# Mutating a minibinder against Haemophilus influenzae TsaE

The target was the tRNA threonylcarbamoyladenosine biosynthesis protein TsaE from Haemophilus influenzae.

Target sequence: MESLTQYIPDEFSMLRFGKKFAEILLKLHTEKAIMVYLNGDLGAGKTTLTRGMLQGIGHQGNVKSPTYTLVEEYNIAGKMIYHFDLYRLADPEELEFMGIRDYFNTDSICLIEWSEKGQGILPEADILVNIDYYDDARNIELIAQTNLGKNIISAFSN

Starting minibinder: SPYDVARYLYARFRAALAAGDPEAADGYLDRLLDLIARQLGRDHMIYQVAERRFERLFKRRFGFPR

Modelled complex:
Amino acid sequence: MESLTQYIPDEFSMLRFGKKFAEILLKLHTEKAIMVYLNGDLGAGKTTLTRGMLQGIGHQGNVKSPTYTLVEEYNIAGKMIYHFDLYRLADPEELEFMGIRDYFNTDSICLIEWSEKGQGILPEADILVNIDYYDDARNIELIAQTNLGKNIISAFSN
Amino acid sequence: SPYDVARYLYARFRAALAAGDPEAADGYLDRLLDLIARQLGRDHMIYQVAERRFERLFKRRFGFPR
Repeated sequence: MESLTQYIPDEFSMLRFGKKFAEILLKLHTEKAIMVYLNGDLGAGKTTLTRGMLQGIGHQGNVKSPTYTLVEEYNIAGKMIYHFDLYRLADPEELEFMGIRDYFNTDSICLIEWSEKGQGILPEADILVNIDYYDDARNIELIAQTNLGKNIISAFSN
Repeated sequence: SPYDVARYLYARFRAALAAGDPEAADGYLDRLLDLIARQLGRDHMIYQVAERRFERLFKRRFGFPR
């Protein structure tokens, strides 16, 4: 399984990593969503990474985790990007009430915080993103789960 | 199960949008929102998200709110 690990010394570095990640994803054209699971403890930097991704490719405005609204959508350079926060989800099957499969069956990017809350309903990730504390800094690990995920990680090296 | 009914109603709602039939779309949307309200309540996060999403889909398709 292909992976990449990156040391992130500060917030600026997190935002810059997010921009590069989003630029790679924007170049891909798929028939279904690119599934990105964002893992990390509260305060580890999942939302900061997401802000770096979205603002880095042109979003003008704030980026906050949609903890109470479940999903926030962004249209950037003609690409639909869906930022989910499933923290408050009680039962994965509740997603069926909102027509969740339409988010996954299109050329989009899904960034999912607290993805374990949607287990059984969410498609498998293409990439897992693990953000861990390292003193005052962070380590980010990208782990490919699919061939698409492997291609994305390979693009970081090019 | 209520999840099966929800999937059916949502599929019918989307079909009505595709067919350009706002009366049918409105009817299926009402039935779907009522189902969600009975299962979870109108103050539940899922109800509020679903309502806003479905109303947005309707307005984008027909150019006016339901």

All structures and outcomes here were computed, so they reflect a prediction of the interface and not a measurement at the bench.

1. The first mutant was A6I, in helix 1 of the binder, where alanine rested against target F97. The mutation was predicted to destabilize the complex. Isoleucine still touched F97, but neighboring binder R7 lost its packing against target E96. The larger, branched side chain probably crowded a spot that alanine already filled. The starting design remained the baseline.

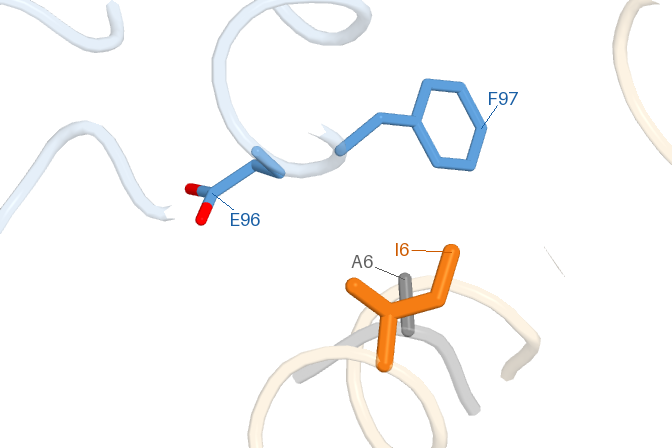
A6I beside target E96 and F97, with the old side chain in gray, the new one in orange and target residues in blue. The close-ups each come from a single predicted structure, whose polar contacts are dashed; some don't hold up in repeat predictions, and the text doesn't count them.

2. R14H/R60Y replaced binder arginines that formed salt bridges, R14 in helix 1 with target D102 and R60 in helix 3 with target E73. The pair was computed to be slightly unfavorable and was dropped. H14 hydrogen-bonded to D102, while Y60 found no lasting partner. Removing positive charge opposite these carboxylates likely cost something, perhaps partly offset by new contacts such as a hydrogen bond from binder Y3 to target D91.

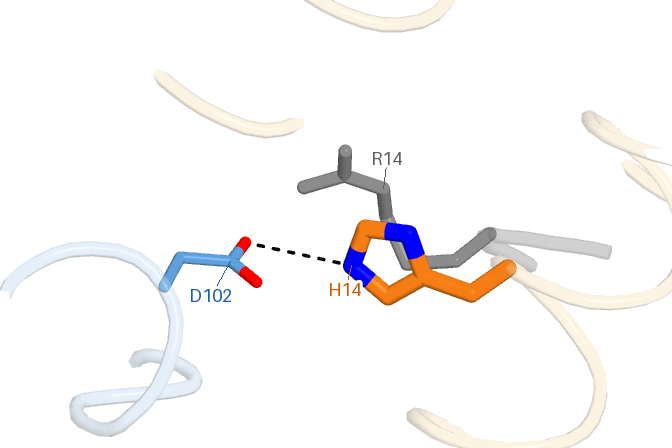
R14H shown with target D102.

3. Both mutations in R53H/L57Q lay in helix 3. Binder R53 had hydrogen-bonded to the backbone of target M98 and G99, formed a salt bridge with D102, and met Y103 through packing and a hydrogen bond. Binder L57 had no consistent target contact. The mutant was expected to help slightly and became the baseline. H53 lay against target D102 and Y103, and both H53 and Q57 hydrogen-bonded to D102. Binder P2 also reached target F97, and binder V49 reached target V71. These gains may have just outweighed the lost arginine contacts, though neither mutation could be credited alone.

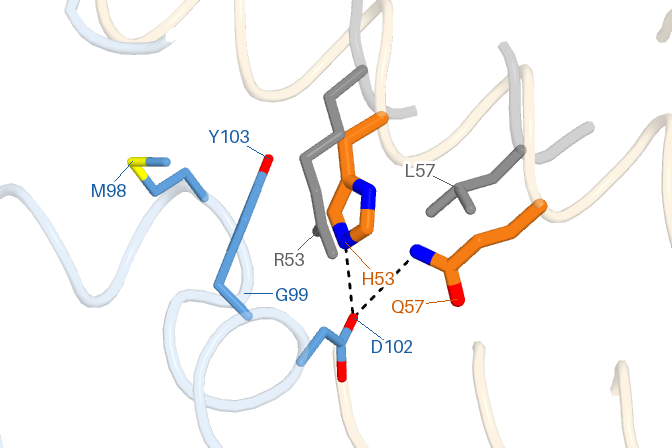
R53H and L57Q with target M98, G99, D102 and Y103.

4. Next came Y10Q/A50W. Binder Y10, in helix 1, had leaned on target G99 and D102 and hydrogen-bonded to the latter, while binder A50, in helix 3, sat against target M98. The combination was predicted to destabilize the complex severely and was discarded. The binder could not be placed reliably, so there were no new contacts to interpret. A tryptophan forced into an alanine's space was a plausible cause, but this mutant alone could not separate the two changes.

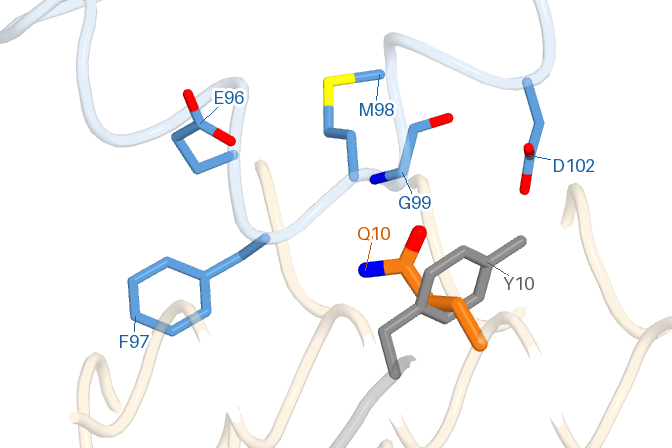
Y10Q alongside target E96, F97, M98, G99 and D102.

5. Q39E/M45E put glutamates in helices 2 and 3. Binder Q39 had contacted target F97, and binder M45 had lain against target L70 and R88. This was computed to be unfavorable, and the baseline stood. E39 stayed on F97, while E45 formed a salt bridge with R88 and touched target T69 in place of L70. The new ion pair may not have repaid the loss of methionine's hydrophobic packing. E39 could also have contributed, by bringing negative charge toward an acidic target helix.

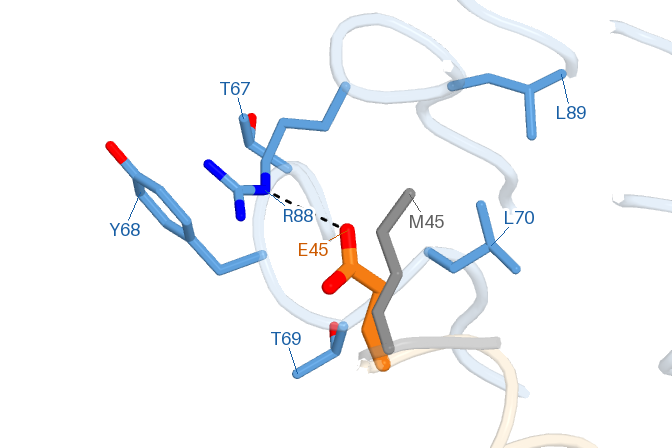
M45E among target T67, Y68, T69, L70, R88 and L89.

6. M45F changed only the binder methionine that met target L70 and R88. It was expected to hurt a great deal and was not kept. The phenylalanine touched target R88 and L89 but not L70, and binder V49 exchanged its contacts with target V71 and M98 for target T69. Hydrophobicity alone was apparently not enough. A rigid ring probably could not follow the surface as flexible methionine did, and disturbed the packing a turn along the helix.

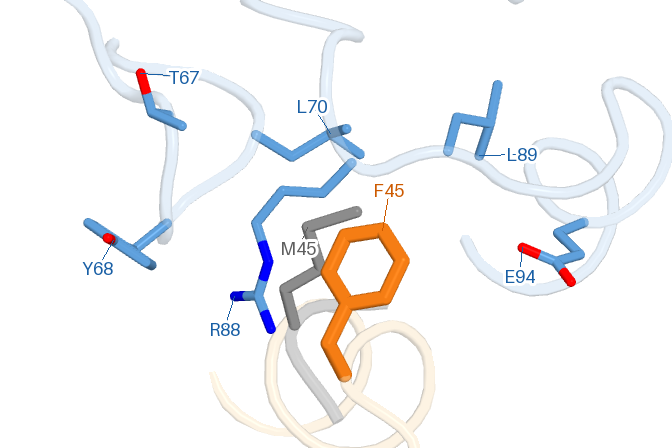
M45F with target T67, Y68, L70, R88, L89 and E94.

7. In R7H/H53W, the outgoing helix 1 arginine had packed against target E96 and formed a salt bridge with it. Binder H53 had hydrogen-bonded to target D102 and touched Y103. The mutant was predicted to destabilize the complex and was set aside. H7 hydrogen-bonded to target E96 and R101, and W53 spread across target V71, E72, E73, M98 and Y103. However, D102 lost its hydrogen bonds from binder positions 10 and 53 and its salt bridge with binder R14. The wider footprint seemingly did not make up for the lost interactions with the target's acidic side chains.

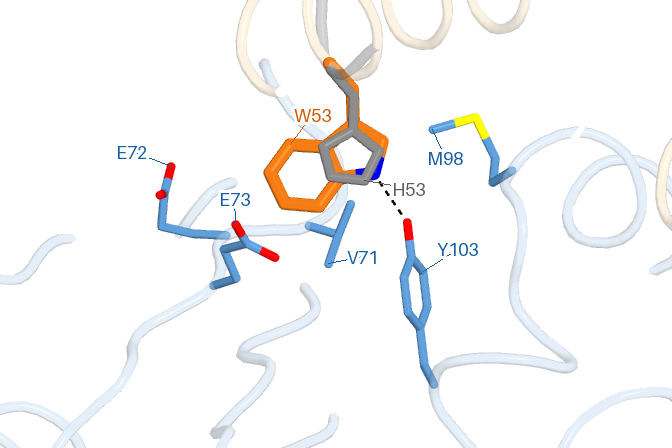
H53W near target V71, E72, E73, M98 and Y103, with the old binder superimposed on the new pose.

8. L40F/M45E altered binder L40, which contacted target F97 from helix 2, together with the methionine beside target L70 and R88. The result was computed to be strongly unfavorable, leaving the baseline unchanged. F40 touched target E94 and F97, and E45 paired with R88 while contacting target T69 and L70. Meanwhile, binder P2 and Y3 both came away from F97. The added ring may have displaced the start of helix 1, although its effect could not be separated from that of the glutamate.

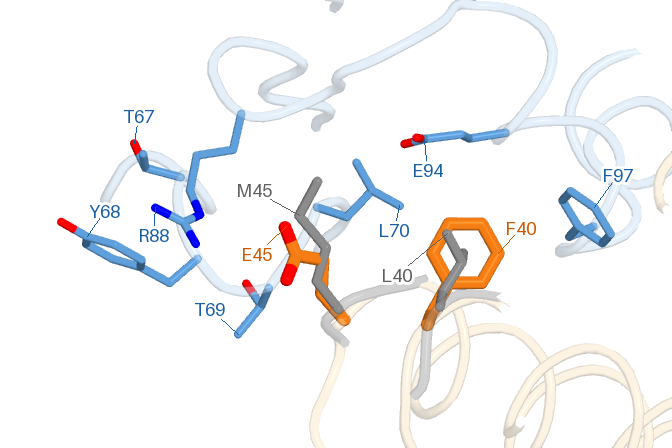
M45E and L40F with target residues including T69, L70, R88, E94 and F97.

9. D26E/Q39R changed two sites in helix 2. Binder D26 had no regular partner on the target, and Q39 lay against target F97. The pair was predicted to stabilize the complex and was carried forward. E26 remained off the interface and R39 still touched F97, so the contacts did not explain the gain. One possibility was that arginine kept the packing through its aliphatic stem while its charge complemented the acidic target helix bearing E93, E94 and E96.

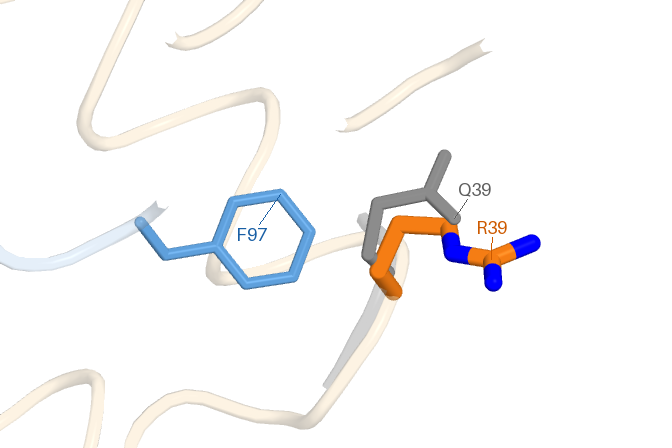
Q39R next to target F97.

10. Y10Q was then made alone, removing the tyrosine that touched target G99 and hydrogen-bonded to D102. It was computed to be favorable and joined the baseline. Q10 hydrogen-bonded to the backbone of target E96 and F97, and binder I46 picked up target L95. The slimmer, flexible amide likely reached main-chain groups that tyrosine could not satisfy. This also pointed to A50W as the main problem in mutant 4, although the two baselines differed.

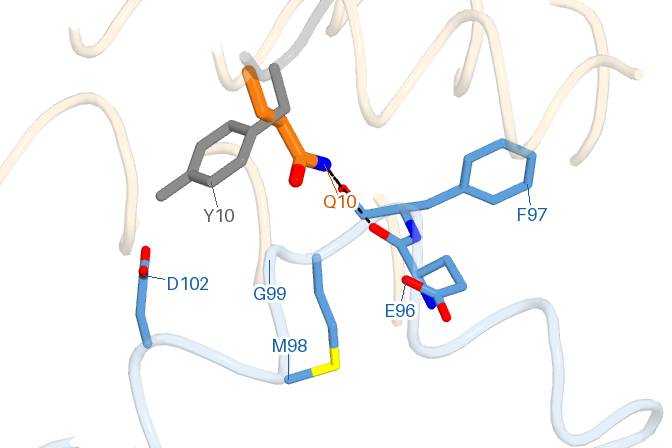
Y10Q with the target stretch from E96 to G99, plus D102.

11. E26S shortened a helix 2 side chain that made no persistent contact with the target. It was predicted to leave stability about the same, so E26 stayed. Serine found no partner either. The position appeared tolerant, which made Q39R the likelier source of the gain in mutant 9 without proving it. Binder M45 and I46 lost their respective contacts with target L89 and L95, suggesting that those mattered little.

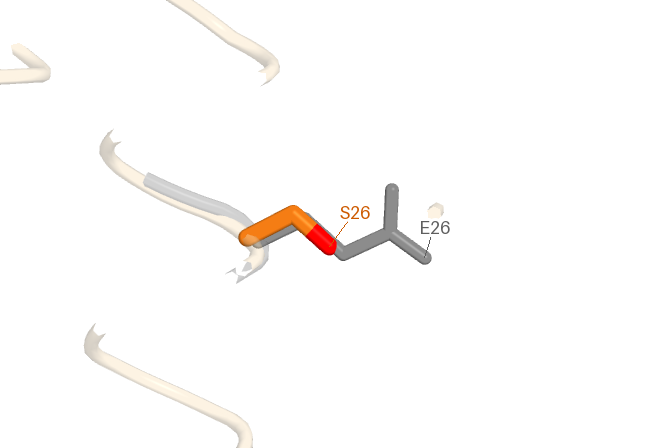
E26S on the binder, with no target residue near enough to draw.

12. I36V/E55D trimmed binder I36, which met target F97 from helix 2, and binder E55, a helix 3 residue outside the interface. The effect was computed to be roughly neutral, and neither mutation was adopted. V36 still reached F97 and D55 stayed clear of the target, while binder Q10 lost its hydrogen bond to the F97 backbone. Valine probably preserved enough of the hydrophobic wall around that ring.

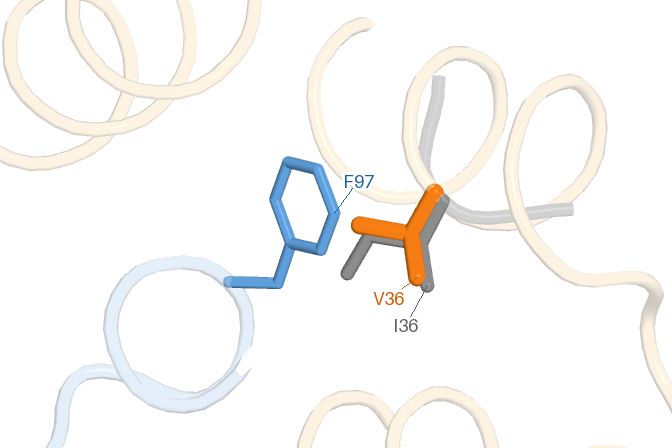
I36V beside target F97.

13. L35Y/M45L replaced a helix 2 leucine touching target F97 and the methionine that, in this baseline, spanned target L70, R88 and L89. The mutant was expected to hurt and was dropped. Y35 kept the F97 contact. L45 held L70 and R88 but traded L89 for target T69, and binder V49 came off L70. New hydrogen bonds from binder R52 to the backbone of target T69 and V71 evidently did not compensate. Branched leucine may have fitted less well than methionine, consistent with the other replacements there, but the tyrosine could have shared the blame.

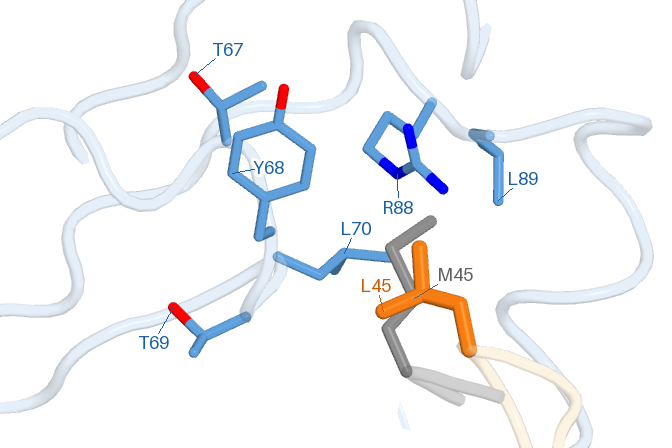
M45L surrounded by target T67, Y68, T69, L70, R88 and L89.

14. Q10Y/P65T restored tyrosine where binder Q10 had hydrogen-bonded to the backbone of target E96 and F97, and changed a binder loop proline with no stable target contact. It was predicted to destabilize the complex, so the baseline was retained. Y10 returned to target G99 and D102, and T65 did not engage the target. Losing the backbone hydrogen bonds was the likely cause, mirroring mutant 10, though an effect of P65T could not be excluded.

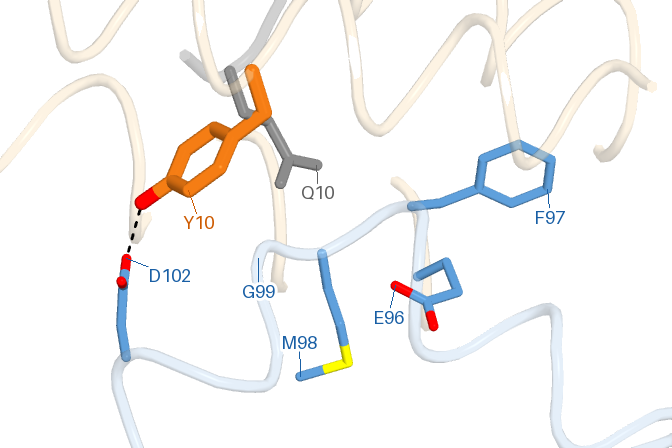
Q10Y with target E96, F97, M98, G99 and D102.

The best design overall was mutant 10, which carried Y10Q/D26E/Q39R/R53H/L57Q. It was computed to be far more favorable than the start, with a confidently predicted interface.

Final sequence: SPYDVARYLQARFRAALAAGDPEAAEGYLDRLLDLIARRLGRDHMIYQVAERHFERQFKRRFGFPR

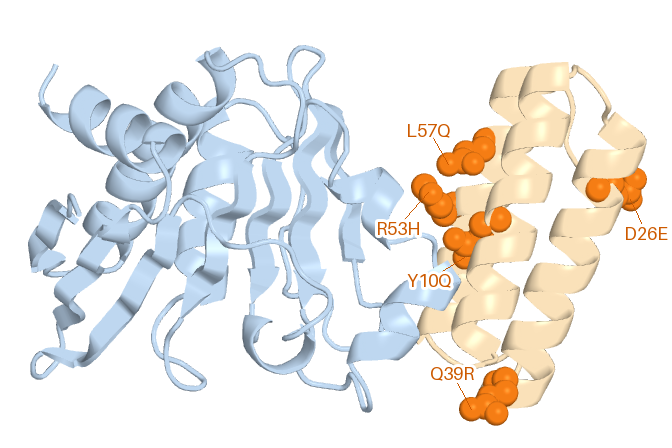
The whole final complex, with the target in pale blue, the binder in pale orange and side chains that differ from the start as orange spheres.

For this face of TsaE, the predictions favored a snug, mostly hydrophobic enclosure for target F97, built from binder P2, Y3, A6, L35, I36, R39, L40 and I46. Beside it, binder V49, A50 and F54 covered target M98. Alanine was preferred at binder position 6 and probably at 50, while valine appeared acceptable at 36. Flexible methionine at binder position 45 suited target L70, R88 and L89. Every mutant replacing it fared worse, although only M45F was tested alone.

Around that core, the predictions favored hydrogen-bond donors and positive charge. Binder Q10 addressed the backbone of target E96 and F97, binder R14, H53 and Q57 surrounded target D102, and binder R56 paired with target E73. Arginine probably suited binder position 39 as well. The changes to avoid, several inferred from paired mutations, were extra bulk at binder positions 6, 40 and 50, a ring at 45, glutamate at 39 or 45, and any gain in contact area that stripped target D102 of its polar partners.